Q: What are the starting sequences, and how does the binder sit?

A: The target is single-stranded DNA-binding protein: MSERIWNQRMLGMTFNAVDGRITIFRSTLEALGWPVYYRFLYNRQANQVAVQNCAAEDVGSHKTPKLNEGNSCEIKCKALVQMIYRDAHWNKSRTYRMEGKSIPGQKLVSFDLSTPFLVENGKALDESPTKPLCGENTSAAESSSALPIKRDSGAV

The starting minibinder, 65 residues long, is: MEREVEGNSNDLTIRDRGSNVPIKIRYEAGWFAIEIEGTIPEEELDKIVDLMLDIMDELERRARQ

A model of the two together, with the target as the first chain:
Amino acid sequence: MSERIWNQRMLGMTFNAVDGRITIFRSTLEALGWPVYYRFLYNRQANQVAVQNCAAEDVGSHKTPKLNEGNSCEIKCKALVQMIYRDAHWNKSRTYRMEGKSIPGQKLVSFDLSTPFLVENGKALDESPTKPLCGENTSAAESSSALPIKRDSGAV
Amino acid sequence: MEREVEGNSNDLTIRDRGSNVPIKIRYEAGWFAIEIEGTIPEEELDKIVDLMLDIMDELERRARQ
């Protein structure tokens, strides 16, 4: 239900470090042309992560799983998520969401790690500035994102 | 050396001795692609992330030369 509302918005992706989970919204997959295979790309200098429609033989390719009931694709990828959280200085107890930008010529949707939204279960995000998310953000872990679907790739 | 490193200027594969998980990282046009084949034990996760960051530093270094 709430996932369909998100699919009407711009492109989305959510990171959760507790489960090492990445949630790719339906709209992002649609913008990529419903890839058979996809991969994550990371640009440290630009502080961006991307989802790319790719070939099976590309480094880091994953077979696109079916959408869950929340109209999203959930992947477990602990090392990538932990690396991103470490480089971005994110609080490991918090869930972060990003709105992406489609770059059709490169078959990717890019997400700016510098301007994430905090995702809290029913809690407002406007009580703090978004820029300083590193350090001691020790708030209780909260989630209002799509239901996770665990896959073997997260721990693998 | 506690790990094996092989590959070319855009592509490095390493294997951490403790986890035996091959990690391939390719750097192209500013983008890293990362492939990890296998299951990472929770106690090895920090070391694996350190290895990934080390490889990414090296690949960026090669790209500047």
């Amino acid at each position: 239900m709430s996932e369909r509302i998100w699919n009407q918005r711009m492109l989305g992706m959510t990171f959760n470090a507790v489960d090492g989970r990445i949630t790719i919204f339906r709209s992002t997959l649609e913008a990529l042309g419903w890839p058979v295979y996809y991969r994550f790309l990371y640009n440290r200098q630009a502080n961006q992560v991307a989802v790319q429609n790719c070939a099976a033989e590309d480094v880091g390719s994953h077979k696109t799983p079916k959408l869950n009931e929340g109209n999203s694709c959930e992947i477990k990828c602990k090392a990538l998520v932990q690396m991103i959280y470490r480089d971005a200085h994110w609080n490991k107890s918090r869930t972060y969401r990003m709105e992406g930008k489609s770059i059709p010529g490169q078959k990717l949707v890019s997400f700016d790690l510098s301007t994430p939204f905090l995702v809290e279960n029913g809690k407002a995000l406007d009580e703090s500035p978004t820029k300083p998310l590193c350090g001691e953000n020790t708030s209780a872990a909260e989630s209002s994102s799509a239901l996770p679907i665990k896959r073997d790739s997260g721990a693998v | 050396m506690e790990r094996e490193v092989e590959g070319n200027s855009n592509d490095l594969t390493i294997r951490d001795r403790g986890s035996n998980v091959p990690i391939k990282i390719r750097y192209e046009a500013g983008w890293f692609a990362i492939e990890i084949e296998g299951t990472i034990p929770e106690e090895e996760l920090d070391k694996i992330v350190d290895l990934m960051l080390d490889i990414m530093d090296e690949l960026e270094r090669r790209a500047r030369q």

Every structure and outcome here is a computed prediction, with no experiment behind it. The binder's fourth strand pairs with the target's backbone at Y42 through F32, while neighboring W31 nestles among the target's L41, Y42, V49 and A50. The binder's helix lays L45, V49, M52, L53 and M56 along the target's A79, Q82 and M83, and its acidic residues meet the target's R44, K78 and R86.

Q: Taking that as the reference, does the binder do worse after D11R+K24E+R26L+A29K?

A: No, it is predicted to bind about the same. Binder positions 24 and 26 still rest on the target's V59, suggesting that this contact needs only a stretch of carbon chain. R11 grazes V59, and K29 makes no lasting contact.

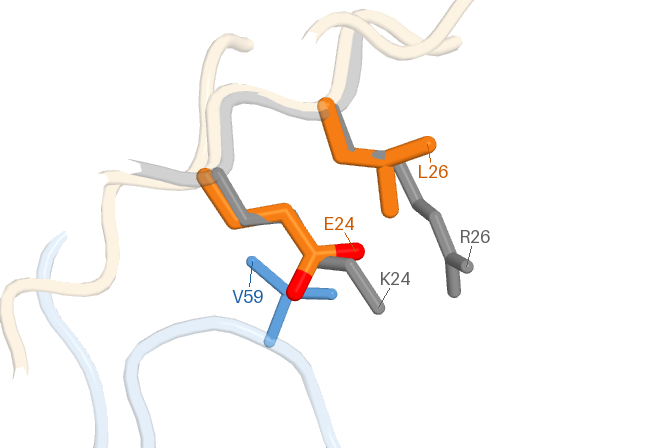
R26L and K24E beside the target's V59, with old side chains gray, new ones orange and target residues blue. These views use one predicted model apiece and draw its polar contacts as dashes; the text goes by what most predictions agree on, which may be fewer bonds.

Q: Tell me whether D46T+I48V+M52L+D57E affects binding.

A: It doesn't appear to in the prediction. The binder loses salt bridges from position 46 to the target's R86 and from 57 to R44, so both look dispensable. L52 stays in a hydrophobic setting, meeting the target's M83 instead of A79.

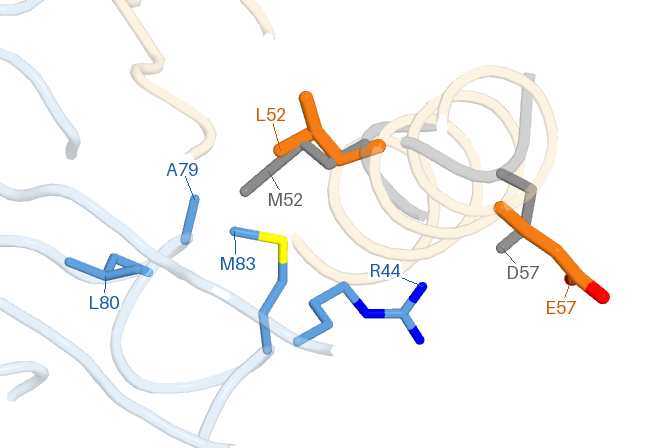
M52L and D57E with the target's R44, A79, L80 and M83.

Q: Relative to the reference, is D11E+L53F tighter or looser?

A: Tighter, as modelled, and it becomes the reference. F53 sits against the target's M83 as leucine did, and its larger ring may cover the methionine better. E11 only brushes the target's V59, but neither swap is tested alone.

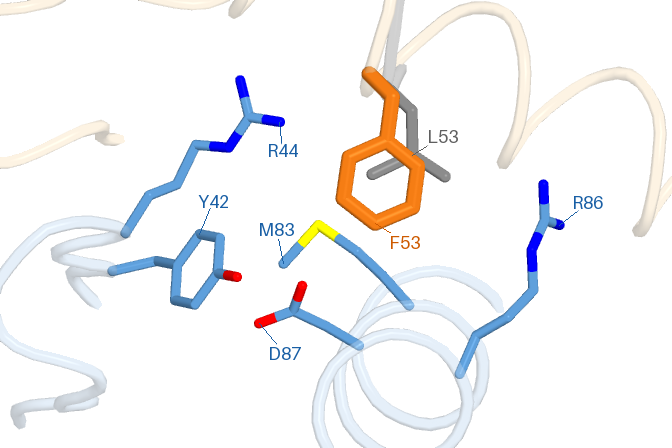
L53F with the target's Y42, R44, M83, R86 and D87.

Q: Does D50E+D57L improve recognition of the target?

A: No, predicted recognition is unaffected. E50 keeps the salt bridge to the target's R86 and also lies against it. Binder positions 57 and 60 both lose their bridges to the target's R44, perhaps offset by F53 reaching R44, R86 and D87.

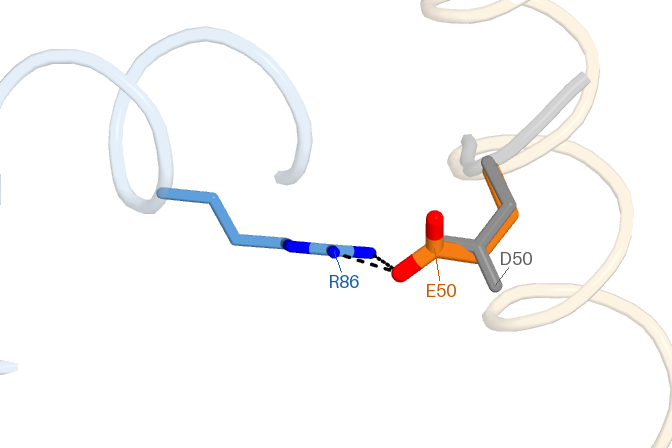
D50E beside the target's R86.

Q: Is binding worse after W31N+F32W+F53Y+M56Q?

A: Yes, it is predicted to be far worse, with no reliable placement of the binder. Small, polar asparagine cannot fill the site W31 occupied around the target's L41 and Y42, and glutamine replaces a greasy contact with M83. Either could hurt, as could the altered rings.

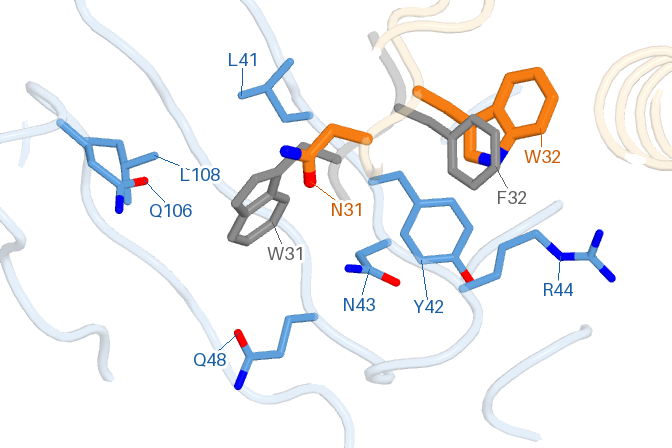
W31N and F32W with the target's L41, Y42, N43, R44 and Q48.

Q: Tell me whether R26P+F32K+I40Q+M56E changes binding.

A: It seems to: modelled binding weakens sharply, and no convincing complex forms. Charges replace two hydrophobic side chains that lay on the target's Y42. Proline, lacking a backbone NH, may also disrupt the binder's third strand.

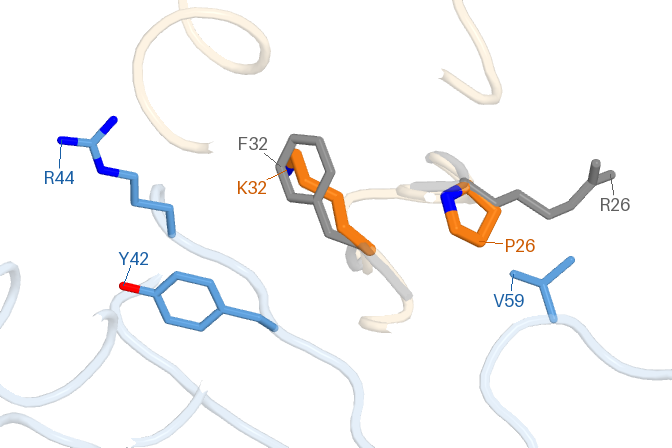
F32K and R26P with the target's Y42, R44 and V59.

Q: Is R26A+I34K+E42D+D50I tighter or looser than the reference?

A: Looser, by prediction. The binder's I34 lay on the target's M83, whereas K34 brings a charge against hydrophobic L80, which is probably costly. I50 also gives up the salt bridge to the target's R86. D42 still pairs with the target's K78, and A26 still touches V59.

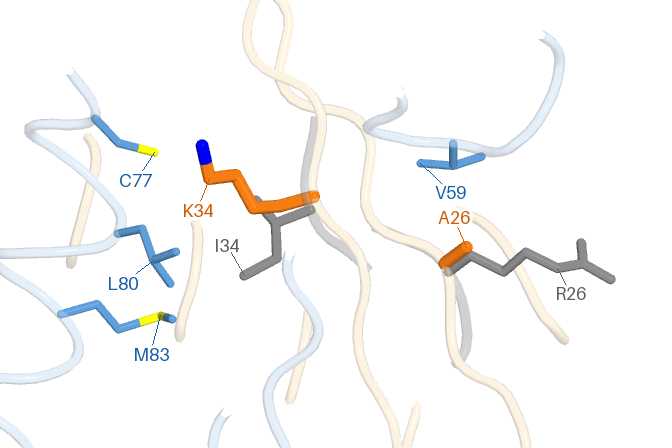
I34K and R26A with the target's V59, C77, L80 and M83.

Q: Does D50Q+M56D give better recognition?

A: No, predicted recognition worsens greatly. M56 covered the target's Y42, R44 and M83, but short, charged D56 only skims Q45, and the binder's F32 side chain comes off Y42 too. Q50 loses the bridge to the target's R86, so both swaps may contribute.

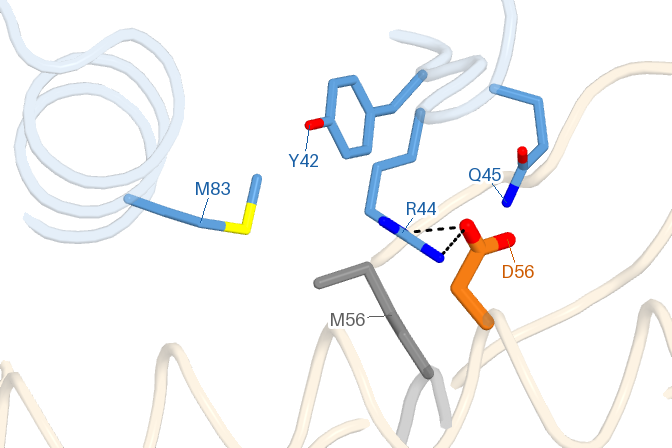
M56D with the target's Y42, R44, Q45 and M83.

Q: Does the binder fare worse after G30T+I40Y+V49K+M56W?

A: Yes, much worse in the prediction, and it shifts on the target. K49 keeps only M83 of valine's contacts with the target's Q82, M83 and R86, while W56 leaves Y42 and M83. A charge and a bulky ring plausibly unseat the helix. T30 retains its backbone hydrogen bond to the target's N43.

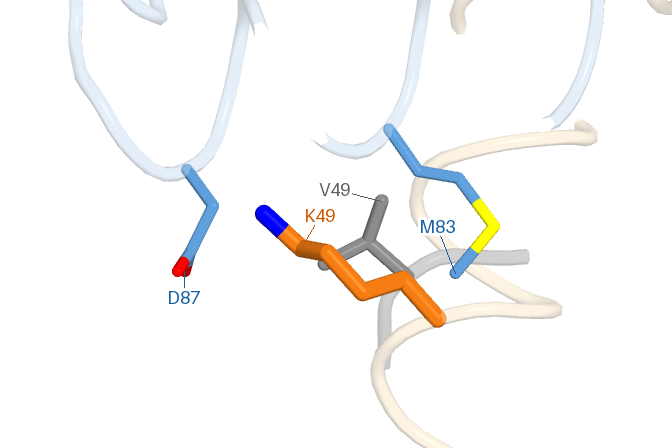
V49K with the target's M83 and D87, the old binder laid onto the new pose.

Q: Tell me whether I34D+V49M affects binding.

A: It seems to: computed binding falls steeply, leaving no dependable pose. Both binder positions lay against the target's M83. Aspartate would put a charge on that hydrophobic surface, and methionine may be too long for valine's slot.

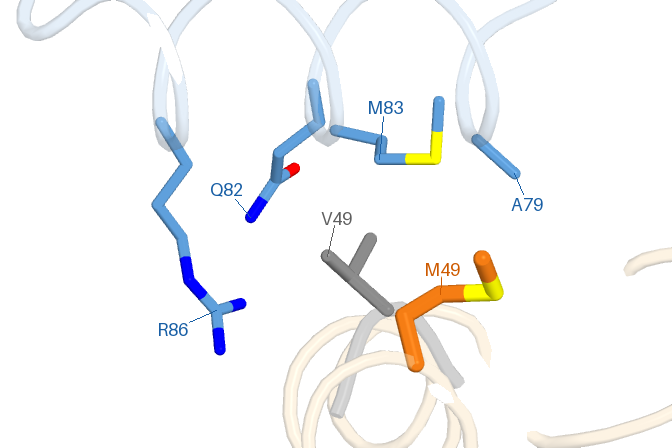
V49M with the target's A79, Q82, M83 and R86, the mutant laid onto the earlier pose.

Q: Against the reference, is F32R+V49I+D50P+M56F tighter or looser?

A: Far looser, as predicted, with no settled arrangement. P50 removes the bridge to the target's R86 and probably kinks the binder's helix. Charged R32 and rigid F56 may also fit poorly by the target's Y42.

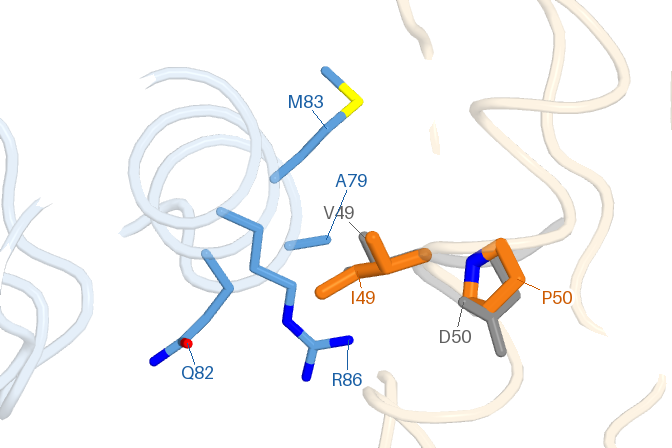
V49I and D50P with the target's A79, Q82, M83 and R86.

Q: Does P22T+E35Q+I40V+M56I improve recognition?

A: Yes, predicted recognition improves, and this mutant becomes the reference. Q35 keeps the hydrogen bond to the backbone of the target's G60, I56 touches only Y42, and T22 and V40 make little or no contact. Elsewhere, the binder's W31 gains a hydrogen bond to the target's Q106, and F53 reaches R86 and D87. These may help, but no single swap can be credited.

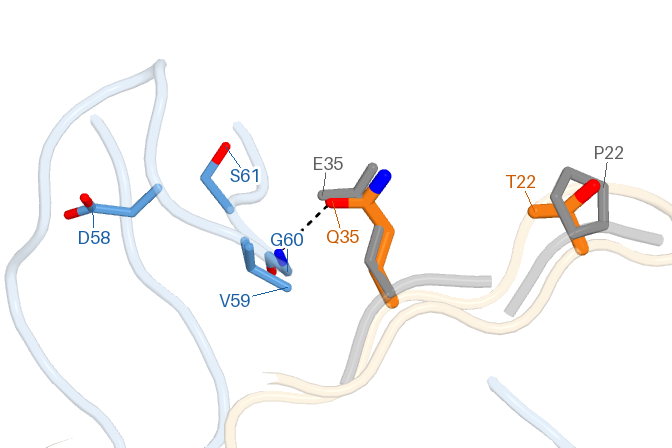
E35Q and P22T with the target's D58, V59, G60 and S61.

Q: Is binding worse after F32M+I34L+V49I+I56L?

A: No, it is expected to be about the same. M32 preserves the backbone pairing with the target's Y42 without the ring contact. L34 and I49 keep their predecessors' partners, and L56 covers the target's Y42, R44 and M83. Similar hydrophobic side chains seem acceptable here, which makes V49I an unlikely cause of the earlier collapse.

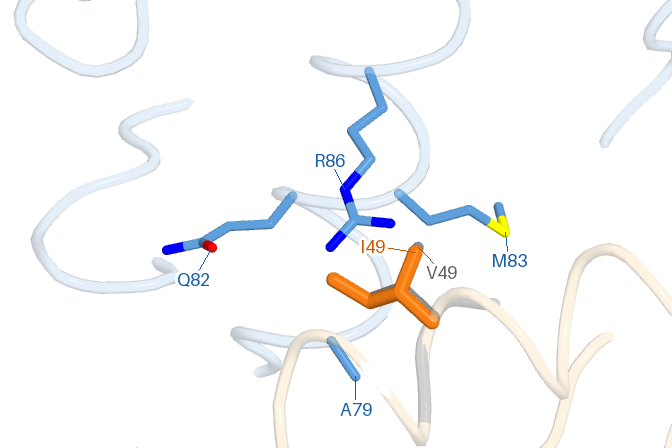
V49I with the target's A79, Q82, M83 and R86.

Q: Tell me whether Q35N+V40I+L45Y+D46I makes a difference.

A: It doesn't appear to, as modelled. Y45 lies on the target's K78, A79 and Q82 just as leucine did, so there seems to be room for a ring. N35 loses the hydrogen bond to the target's G60, and positions 40 and 46 remain marginal.

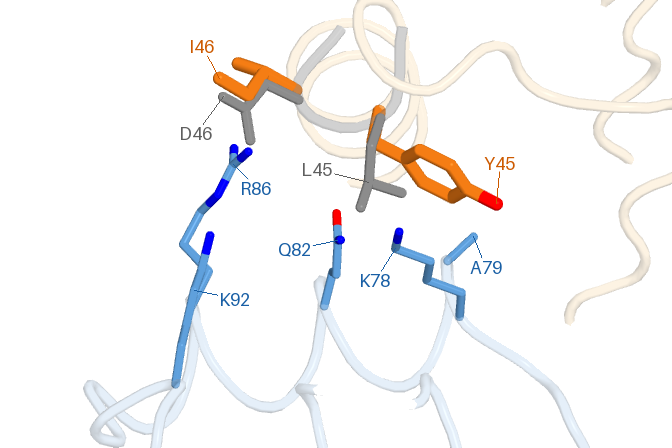
L45Y and D46I with the target's K78, A79, Q82, R86 and K92.

Q: Is A33W+I36Y+V49Y+E60D tighter or looser than the reference?

A: Much looser in the prediction, which finds no credible docking. Three large rings arrive together. Y49 may overfill the space against the target's Q82, M83 and R86, and W33 may crowd R39 and V59.

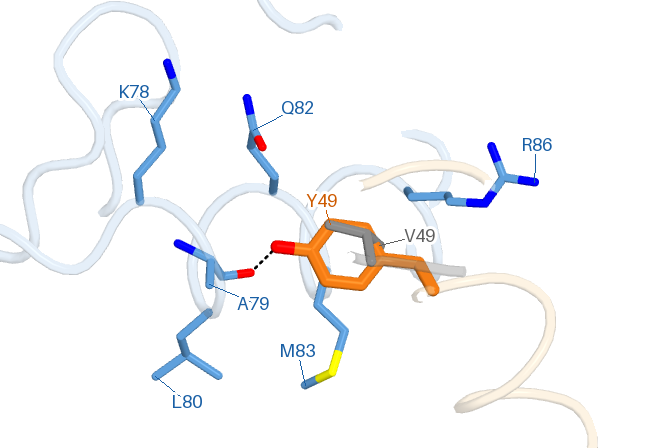
V49Y with the target's K78, A79, L80, Q82, M83 and R86.

Q: Does F32M+A33K+F53L+E60T confer better recognition?

A: No, computed recognition is unchanged. K33 nears the like charge of the target's R39 but adds contact with L41. M32 holds the backbone pairing, and T60 drops the bridge to the target's R44. L53 retreats to the target's M83 alone, so phenylalanine is not essential in this combination.

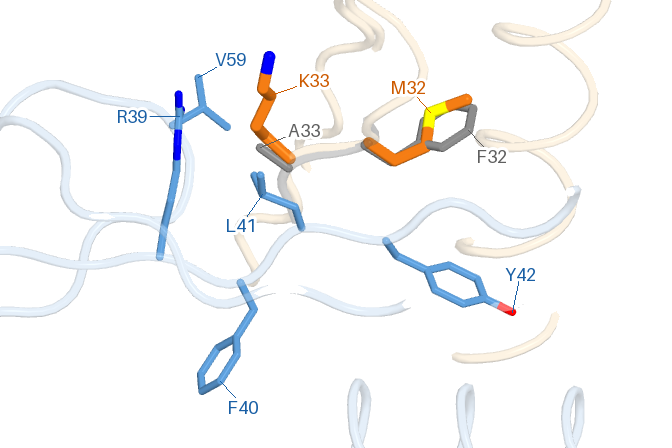
A33K and F32M with the target's R39, F40, L41, Y42 and V59.

Q: Does the binder do worse after G18A+E28S+Q35E+I56L?

A: No, predicted binding is about level. E35 and L56 keep the reference's contacts. The binder loses E28's salt bridge to the target's R39 and W31's hydrogen bond to Q106, so neither seems necessary.

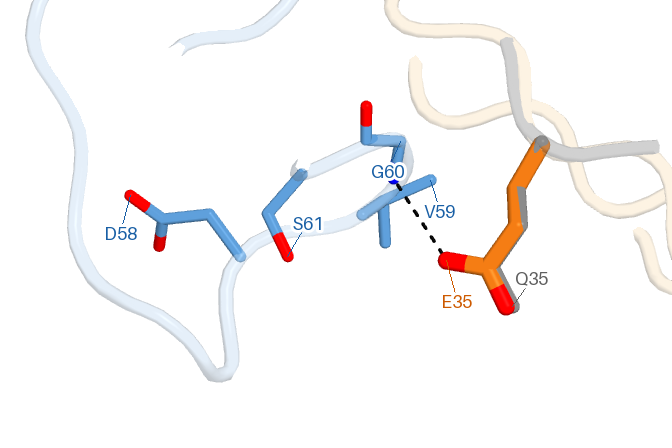
Q35E with the target's D58, V59, G60 and S61.

Q: Tell me whether E2N+I25M affects binding.

A: It doesn't appear to in the prediction. Neither binder position holds a contact with the target, before or after.

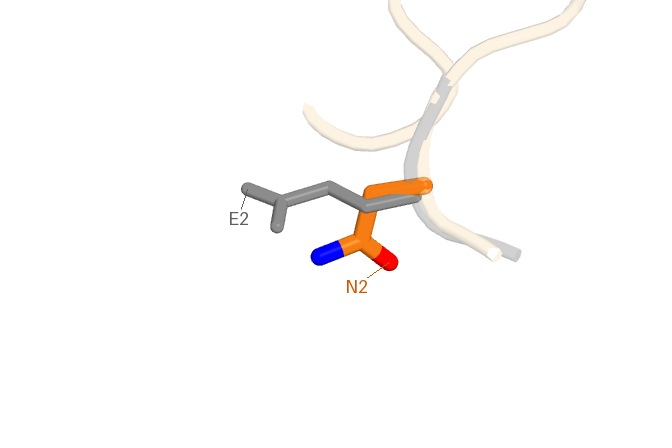
E2N, with no target residue close enough to be drawn.

Q: Which design comes out best?

A: The one carrying D11E+L53F and P22T+E35Q+I40V+M56I, predicted to bind better than the start: MEREVEGNSNELTIRDRGSNVTIKIRYEAGWFAIQIEGTVPEEELDKIVDLMFDIIDELERRARQ

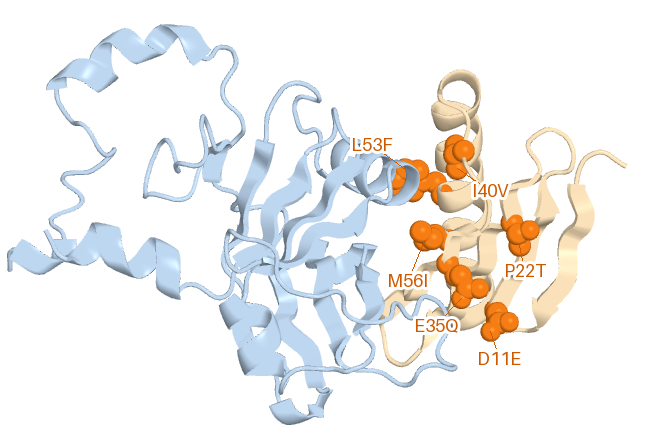
The final complex, target pale blue and binder pale orange, with side chains that differ from the start as orange spheres.

Q: What does this target want from a binder?

A: The predictions favor a strand paired with the target's Y42 and a hydrophobic face over its M83. On the binder, that means keeping W31, although its one replacement came with other swaps, and using phenylalanine or methionine at 32, isoleucine or leucine at 34, and valine or isoleucine at 49. Phenylalanine or leucine suits 53, and isoleucine, leucine or methionine suits 56.

An acid at 50, facing the target's R86, is worth keeping, since every mutant without one is predicted to bind worse, though each carries other suspect swaps. The bridges to the target's R39 and R44 look optional. The predictions argue against charges at binder positions 32, 34, 49 and 56, large rings at 49 and 56, and proline within the strands or helix.